# Substitutions in a nanobody against linear gramicidin synthase subunit D

The target was linear gramicidin synthase subunit D from Streptomyces, possibly a single domain of it, and the binder was a nanobody (VHH).

Target sequence: MESEMLALVARIWRDVLAVETIEPTDDFFELGGHSLLGSQVLARLGKETGARLSLRLFAECPTLESFAHAVDAEVRAGRR

Starting nanobody: QVQLQESGGGLVQAGGSLRLSCAKSGRPLVIIEMGWFRQAPGKEREFVAAITWSGGITNYADSVKGRFTILRDKGMNTAYLQMNSLEPEDTAVYYCAAMMIGEDPDEDGDFWGQGTQVTVSS

Modelled complex:
Amino acid sequence: MESEMLALVARIWRDVLAVETIEPTDDFFELGGHSLLGSQVLARLGKETGARLSLRLFAECPTLESFAHAVDAEVRAGRR
Amino acid sequence: QVQLQESGGGLVQAGGSLRLSCAKSGRPLVIIEMGWFRQAPGKEREFVAAITWSGGITNYADSVKGRFTILRDKGMNTAYLQMNSLEPEDTAVYYCAAMMIGEDPDEDGDFWGQGTQVTVSS
């Protein structure tokens, strides 16, 4: 279940950041991310998941695995 | 209110240098990242450079690597873009951008300056 969210987030990060590989501990900004790329990630995830996601996720959860965990939590909270 | 005040643009000959500044003022939002984008007439806005506030991680567009340096002064809530070896194709309006977050998630977002013109003459 969380592995499905991790895979989705990883795919989106790879596409948006234009990188071939990402490890769970990689930091969005260290991979070349910046605020507009972050907004693109959030827009795609919002479309895929229906969740309302904020840029603060990158500040609080900048690694792939921490970000994916936070997205999964937001998706579950939105379903009540 | 939150404001991003840009300064330092102007006219310079090719090969010259300029230093842009962007200072944040107003509401005490937390800066996560600051940077610059630029837009030449008839072209799309493009990324130039950005720096993260806490860790100082920098990213640059390929077209400016080695010529431009982004710096931050956390105490002044200010980012600087040192632009060296300027070329006519660097001519554009430069917009400061910042990712900031507040106490309430509704305050989070990307914030933009009004832009400052940089013109590089041959």

Residues are numbered sequentially along each chain, not by an antibody scheme. All structures and outcomes here came from computational prediction and were not tested experimentally.

The site on the target comprised helical residues Phe29, Glu30, Ser35, Leu36, Ser39, Leu55, Arg56 and Ala59, and loop residues Asp27, Gly32, Gly33, His34 and Ser54. The nanobody's CDR1 and CDR2 loops gathered around target Phe29, its framework covered target His34 and Leu36, and CDR3 reached target Ser35, Ser39 and the stretch from Ser54 to Arg56. Each step made substitutions in the current lead, meaning the best nanobody so far, and was compared with it.

## Step 1: Thr52→Asn + Asp108→His

Thr52 in CDR2 rested on target Phe29. Asp108 in CDR3 hydrogen-bonded to target Ser54 and formed a salt bridge with target Arg56. With these substitutions, predicted binding went down sharply, and the starting design remained the lead. No reliable complex emerged. Losing the charge opposite the arginine was a plausible cause, though either change could have been responsible.

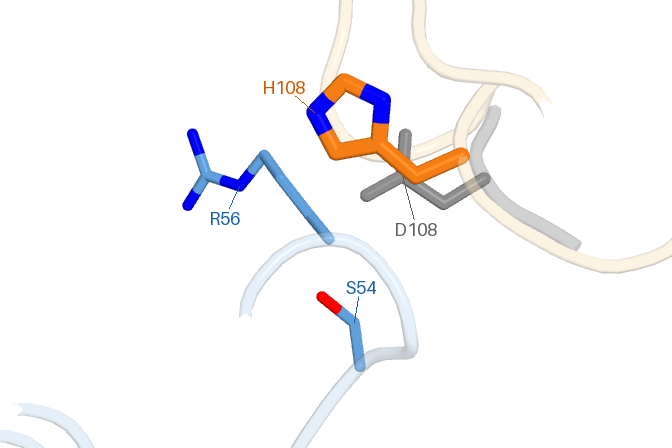
Asp108→His near target Ser54 and Arg56, with the old side chain gray, the new one orange and target residues blue. Here and below, any dashes link polar atoms that lie close in one sampled model; the discussion ignores those that don't recur across predictions.

## Step 2: Pro105→Trp + Asp110→Phe

Both positions lay in CDR3, where Pro105 touched target Arg56 and Asp110 hydrogen-bonded to target Ser35 and Ser39. For this variant, the computed strength of binding grew, and it became the current lead.

Trp105 spread across target Leu53, Ser54, Arg56, Leu57 and Glu74, while Phe110 lay against target Ser35 and Leu36. Binder Glu33 gained a hydrogen bond to target Ser35, and binder Trp112 lost contact with target Leu36. The added nonpolar packing probably outweighed the lost hydrogen bonds, although the two contributions could not be separated.

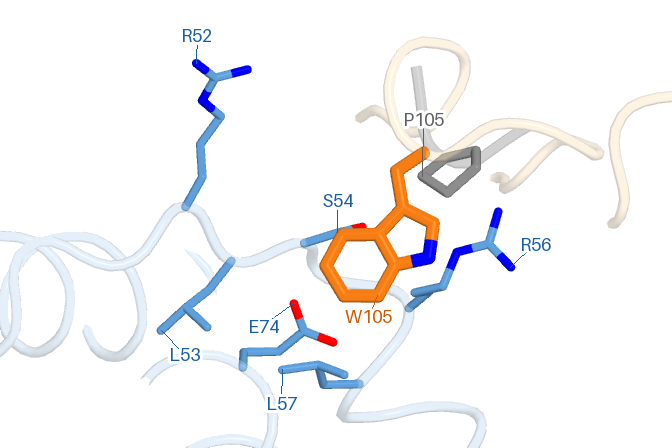
Pro105→Trp among target Leu53, Ser54, Arg56, Leu57 and Glu74.

## Step 3: Ile57→Arg + Phe110→Asn

Ile57 in CDR2 leaned on target Phe29 and Glu30, and Phe110 on target Ser35 and Leu36. Predicted affinity was compromised, and neither substitution was kept.

Arg57 made a salt bridge with target Glu30 but left Phe29. Asn110 hydrogen-bonded to target Ser39 and the Ser35 backbone but left Leu36. Exposed polar interactions compete with water, which may explain why they did not make up for the nonpolar contacts.

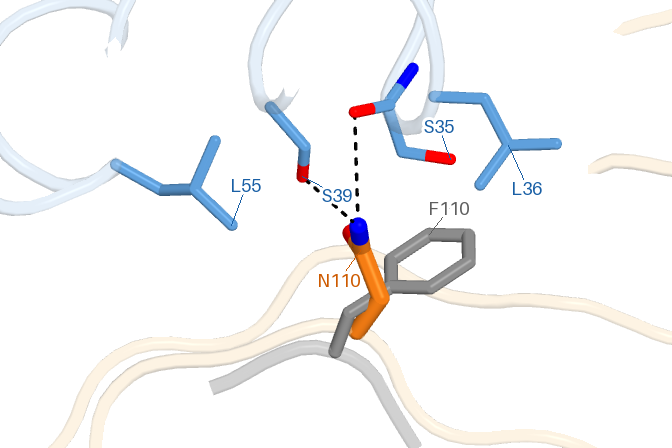
Phe110→Asn beside target Ser35, Leu36, Ser39 and Leu55.

## Step 4: Gly102→Glu + Asp108→Glu

Gly102 in CDR3 used its backbone to hydrogen-bond to target Arg56, and Asp108 engaged target Ser54 and Arg56. Placed in the current lead, the pair shifted modelled binding very unfavorably and was dropped.

Glu102 only grazed Arg56. Glu108 kept the Ser54 bond and reached the target's Leu55 backbone, but the salt bridge was gone, as was much of binder Trp105's packing. Acidic charge alone seemed insufficient, and side-chain length or room in the loop probably mattered too.

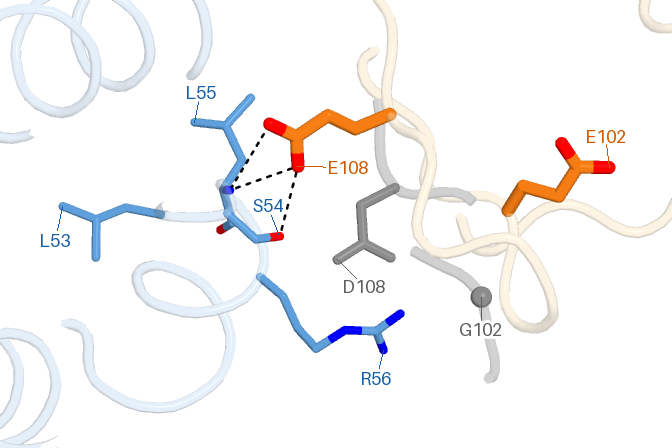
Asp108→Glu and Gly102→Glu near target Ser54, Leu55 and Arg56.

## Step 5: Ile57→Val + Gly102→Ile

Ile57 contacted target Phe29 and Glu30, while Gly102 supplied the backbone bond to target Arg56. Predicted binding fell steeply, so the lead was unchanged.

Val57 retained both contacts, but Ile102 found no lasting partner. The nanobody shifted on the target, and its Trp105 came away from target Leu53, Ser54 and Arg56. Suspicion fell mainly on position 102, where a side chain may disturb a loop shape that glycine allows.

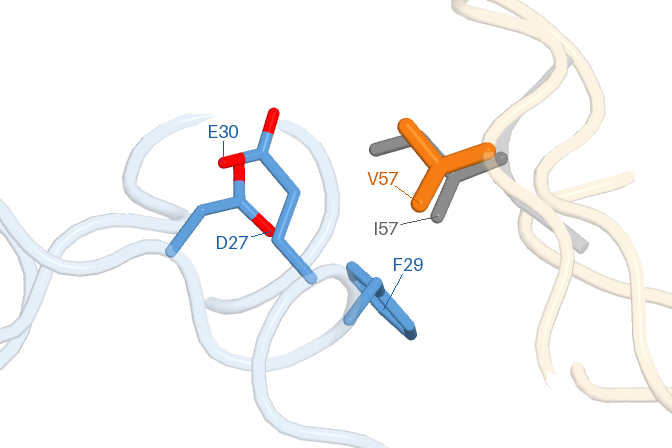
Ile57→Val beside target Asp27, Phe29 and Glu30.

## Step 6: Thr52→Asn + Met99→Trp

Thr52 touched target Phe29, and Met99 in CDR3 lay against target Ser35 and Leu55. The expected strength of binding shrank greatly, and the variant was set aside. Its position on the target was uncertain. A rigid indole might have crowded a space suited to flexible methionine, but Asn52 had also been present in step 1.

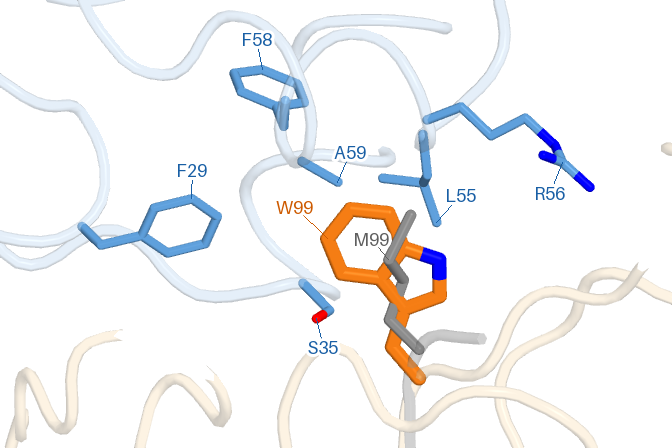
Met99→Trp among target Phe29, Ser35, Leu55 and Arg56.

## Step 7: Glu33→Tyr + Asp108→Leu

Glu33 in CDR1 contacted target Phe29 and His34 and hydrogen-bonded to target Ser35. Asp108 paired with target Ser54 and Arg56. Computed affinity was severely compromised, and the lead stood. No dependable binding arrangement was found. Tyrosine may have been too bulky for its spot, and leucine could offer neither a side-chain hydrogen bond nor a charge.

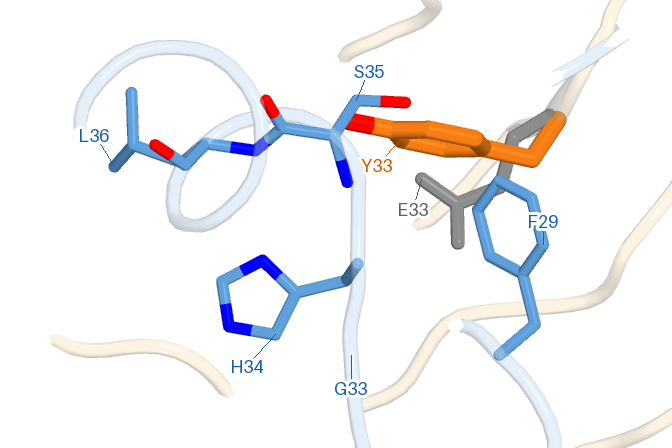
Glu33→Tyr, overlaid on the earlier design's pose, near target Phe29, His34 and Ser35.

## Step 8: Ile57→Asn + Asp108→Leu

Ile57 covered target Phe29 and Glu30, and Asp108 held target Ser54 and Arg56. These substitutions moved predicted binding far in the unfavorable direction and were discarded. The complex was poorly defined. Each plausibly mismatched its surroundings, with an amide facing an aromatic ring and a hydrocarbon facing polar partners.

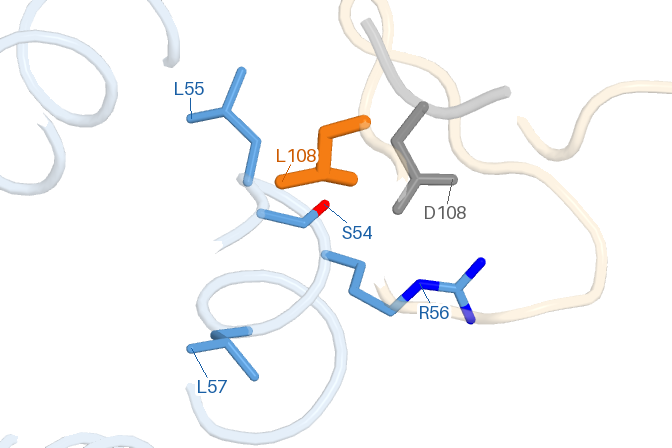
Asp108→Leu, overlaid on the earlier design's pose, near target Ser54, Leu55 and Arg56.

## Step 9: Ile57→Ser + Trp105→Gln

Ile57 sat on target Phe29 and Glu30, and Trp105 spanned target Leu53, Ser54, Arg56, Leu57 and Glu74. Modelled binding dropped a long way, leaving the lead in place. The nanobody had no trustworthy placement. Nonpolar surface had been removed from two loops at once, and the result could not show which loss mattered.

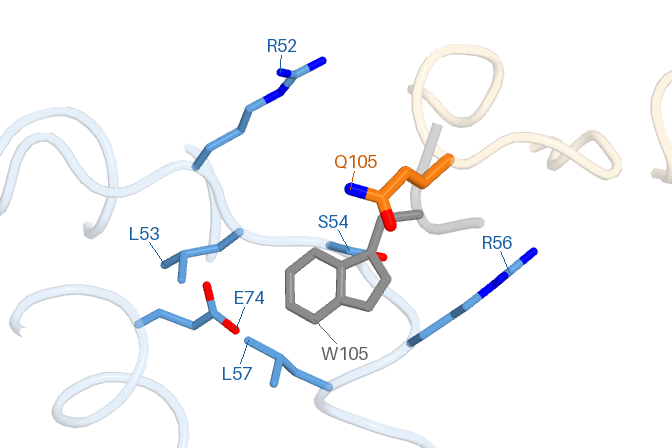
Trp105→Gln near target Leu53, Ser54, Arg56, Leu57 and Glu74.

## Step 10: Thr52→Ser + Ile57→Ser

Both of these CDR2 residues packed against target Phe29, with Ile57 also reaching target Glu30. The predicted strength of binding shrank markedly, and the pair was not kept.

Neither serine stayed in contact with the target, and binder Asn59 lost its hydrogen bond to the Phe29 backbone. The smaller side chains probably lacked the carbon surface to hold CDR2 against the ring.

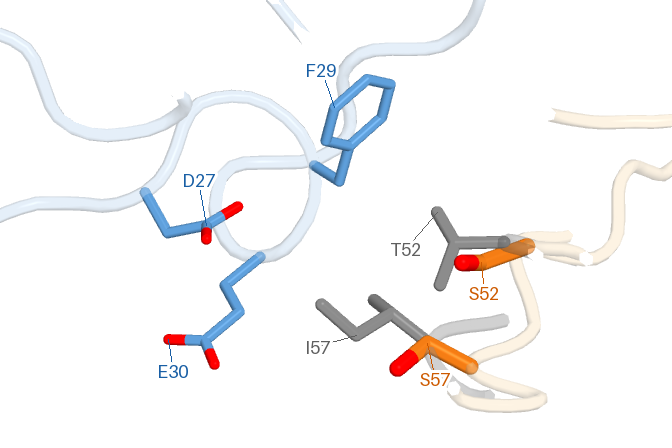
Ile57→Ser and Thr52→Ser beside target Asp27, Phe29 and Glu30.

## Step 11: Trp105→Phe + Asp108→Phe

Trp105 lay over the target patch around Arg56, and Asp108 formed the salt bridge to that arginine. Expected affinity was heavily compromised, and the lead carried on. No convincing complex was obtained. Phe105 was the more conservative change, so removal of the carboxylate at 108 seemed the likelier cause.

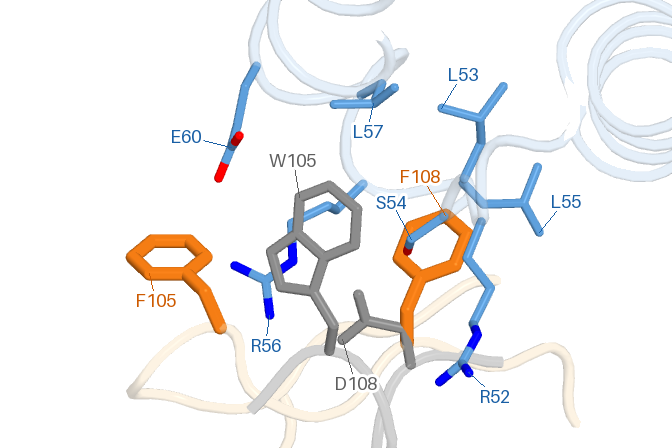
Trp105→Phe and Asp108→Phe, overlaid on the earlier design's pose, near target Ser54, Leu55, Arg56 and Leu57.

## Step 12: Ile32→Thr + Ile101→Pro

Ile32 in CDR1 touched target Ala59, and Ile101 in CDR3 touched target Arg56. In the current lead, these changes shifted computed binding strongly for the worse and were rejected. The binding mode was unresolved. Proline may have constrained the backbone next to binder Gly102, while threonine offered the alanine less nonpolar surface.

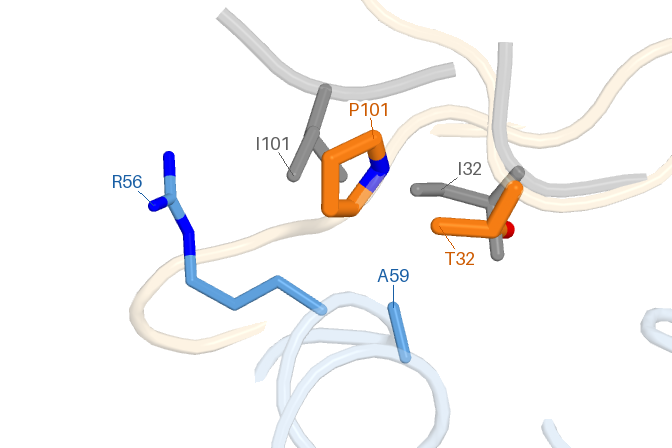
Ile32→Thr and Ile101→Pro, overlaid on the earlier design's pose, near target Arg56 and Ala59.

## Step 13: Asn59→Lys + Ile101→Met

Asn59 in CDR2 hydrogen-bonded to the target backbone at Phe29 and Gly33 and touched target Gly32. Ile101 rested on target Arg56. Predicted binding went down substantially, and the lead was retained. The model could not place the variant with confidence. Lysine probably could not reproduce the short amide's fit to the backbone, though Met101 may also have contributed.

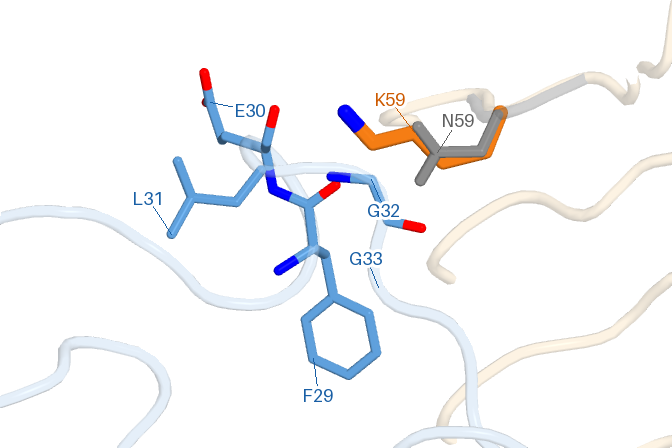
Asn59→Lys, overlaid on the earlier design's pose, near target Phe29, Gly32 and Gly33.

## Step 14: Ala50→Ser + Asp108→Asn

Ala50 in CDR2 only brushed target His34, whereas Asp108 bonded to target Ser54 and Arg56. The modelled strength of binding shrank drastically, and the variant was dropped. No credible arrangement appeared. Because asparagine keeps aspartate's size without its charge, this pointed toward the salt bridge, although an effect of Ser50 could not be excluded.

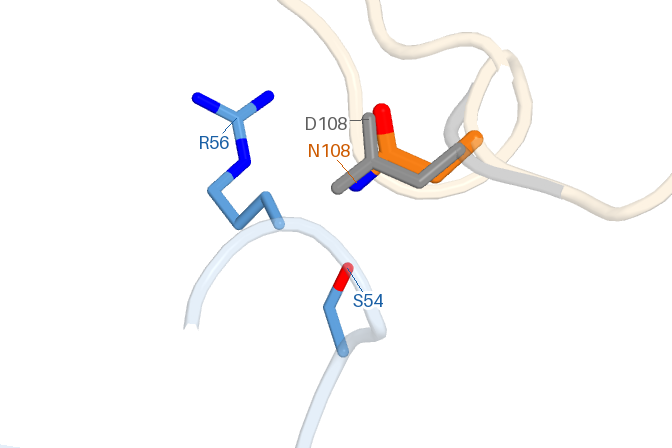
Asp108→Asn, overlaid on the earlier design's pose, beside target Ser54 and Arg56.

## Step 15: Ile32→Pro + Ile57→Ser

Ile32 met target Ala59, and Ile57 met target Phe29 and Glu30. Predicted affinity was badly compromised, so the lead did not change. The docking was again uncertain. Ser57 had now accompanied several large losses, consistent with a need for packing on Phe29, and proline might also have distorted CDR1.

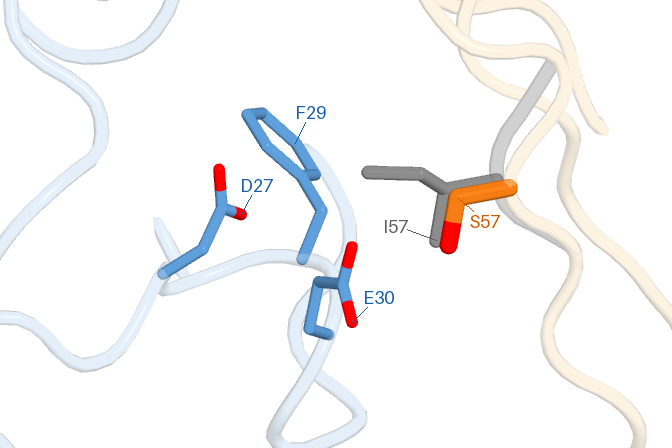
Ile57→Ser, overlaid on the earlier design's pose, near target Asp27, Phe29 and Glu30.

## Step 16: Glu33→Gln + Trp105→Glu

Glu33 touched target Phe29 and His34 and hydrogen-bonded to target Ser35. Trp105 covered target Leu53, Ser54, Arg56, Leu57 and Glu74. The pair shifted computed binding favorably, and this variant became the current lead.

Gln33 kept the packing and bonded to the target's Gly33 backbone in place of Ser35, which suited an amide's ability to donate hydrogen bonds. Glu105 touched only target Ser54 and Arg56. Binder Ile32 and Met99 gained contact with target Phe29, while binder Phe110 left target Leu36.

An acid near the arginine may have been electrostatically helpful, though no new salt bridge appeared. Neither substitution could be credited alone, but tryptophan's broad footprint was evidently dispensable in this combination.

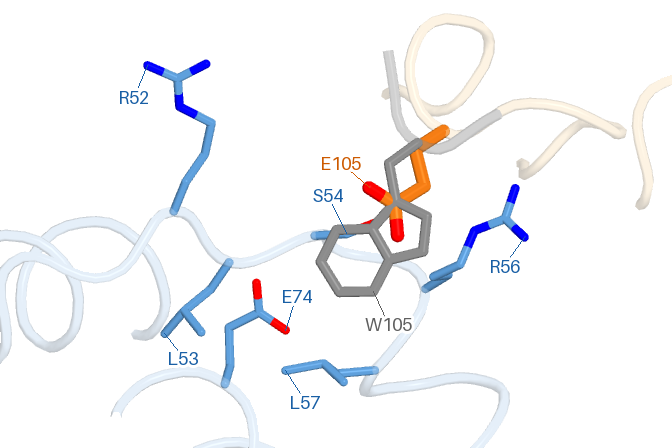
Trp105→Glu near target Leu53, Ser54, Arg56, Leu57 and Glu74.

## Step 17: Ile101→Thr + Phe110→Ile

Ile101 contacted target Arg56, and Phe110 by now lay against target Ser35, Gly38, Ser39 and Leu55. With these substitutions, predicted binding went up, and both were carried forward.

Thr101 preserved the Arg56 contact with a smaller side chain that was still branched. Ile110 packed against target Ser35, Leu36 and Leu55. Binder Gln33 added a hydrogen bond to the Ser35 backbone, and binder Met99 regained contact with that serine. Isoleucine may have fitted between the two leucines better than a flat ring, although its effect was not isolated.

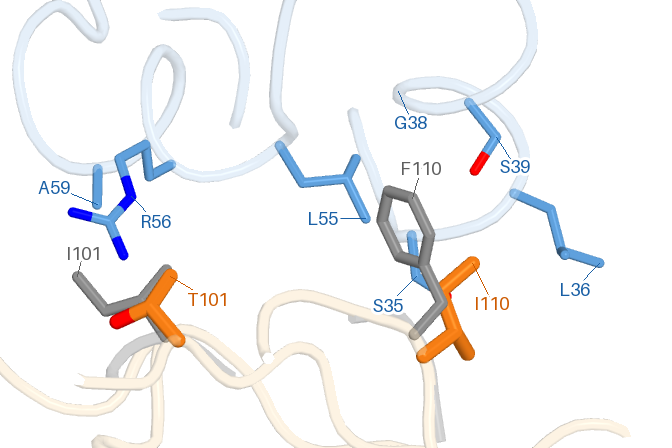
Phe110→Ile and Ile101→Thr near target Ser35, Leu36, Leu55 and Arg56.

## Step 18: Thr52→Ser + Ile110→Pro

Thr52 sat on target Phe29, and Ile110 on target Ser35, Leu36 and Leu55. The expected strength of binding shrank greatly, and the lead was kept.

Ser52 still reached Phe29, but Pro110 merely skimmed the target. Binder Glu105 and Asp108 both lost target Arg56, breaking the salt bridge. Proline probably reshaped CDR3, so the damage extended beyond its own position.

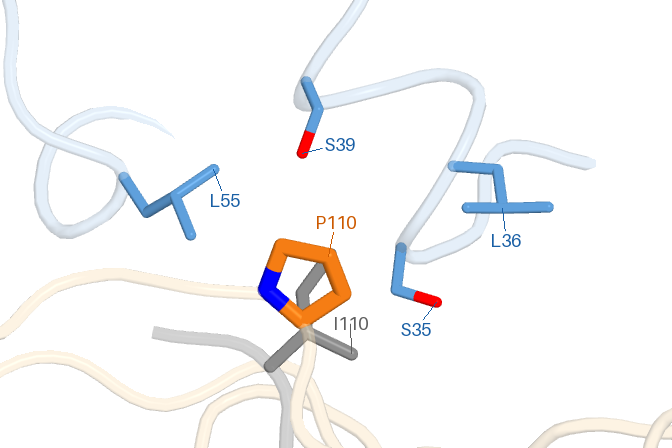
Ile110→Pro beside target Ser35, Leu36, Ser39 and Leu55.

## Step 19: Asp108→Gln + Gly109→Ala

Asp108 bonded to target Ser54 and Arg56, and its CDR3 neighbor Gly109 lightly touched target Leu55. Modelled affinity was seriously compromised, and the pair was discarded.

Gln108 made no persistent contact, Ala109 remained marginal, and binder Glu105 lost target Ser54. A longer, neutral side chain apparently could not replace the aspartate, though the added methyl at 109 may also have strained the loop.

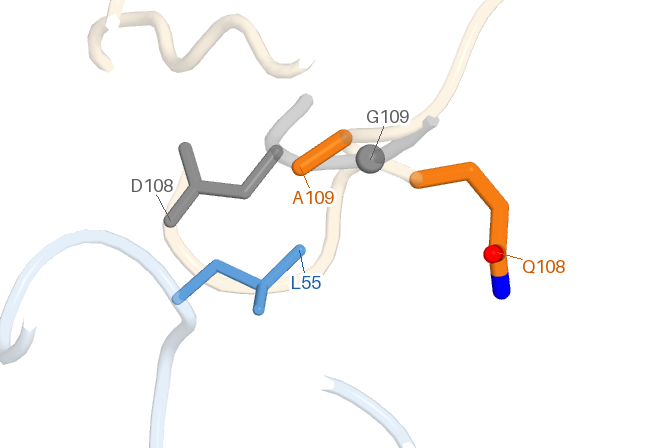
Asp108→Gln and Gly109→Ala near target Leu55, with the old binder overlaid on the new pose.

## The final design

The best design was the one from step 17, which differed from the start by Glu33→Gln + Ile101→Thr + Pro105→Glu + Asp110→Ile. Its predicted binding was far better than the starting nanobody's, and its interface was modelled with confidence.

Final nanobody: QVQLQESGGGLVQAGGSLRLSCAKSGRPLVIIQMGWFRQAPGKEREFVAAITWSGGITNYADSVKGRFTILRDKGMNTAYLQMNSLEPEDTAVYYCAAMMTGEDEDEDGIFWGQGTQVTVSS

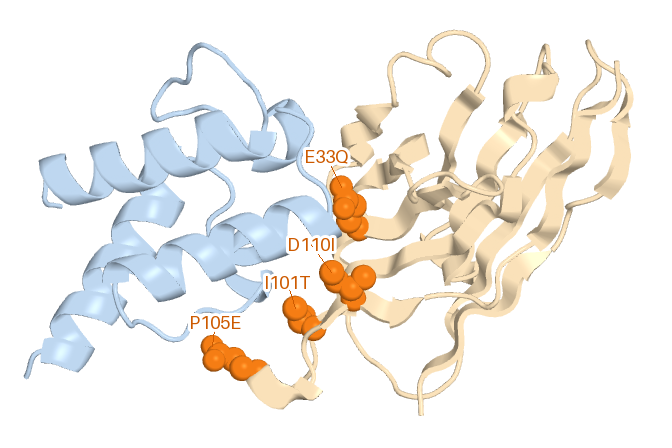
The whole final complex, with the target pale blue, the binder pale orange and the side chains that differ from the start as orange spheres.

## What this target wants from a binder

Substitutions always came in pairs, so these preferences are inferences. Around target Arg56, the predictions favored a short acid, Asp108, bonded to both the arginine and target Ser54, together with Gly102 and its backbone hydrogen bond. Every variant that replaced either had much weaker predicted binding. Thr101 and Glu105 completed this patch in the best design, without any need for a large aromatic group.

Around target Phe29, the predictions favored the nonpolar surfaces of binder Ile32, Thr52, Ile57 and Met99, with the amides of Gln33 and Asn59 bonding to the target backbone. At binder position 110 they favored a hydrophobic side chain, with isoleucine reaching both target Leu36 and Leu55. Framework residues Phe37, Phe47 and Trp112 covered target His34 and Leu36 but were never varied.

The predictions argued against neutralizing or lengthening Asp108, adding a side chain at 102, making 57 polar, and shrinking 52 or making it an amide. They also disfavored variants with a bulky ring at 33 or 99, lysine at 59, or proline at 32, 101 or 110.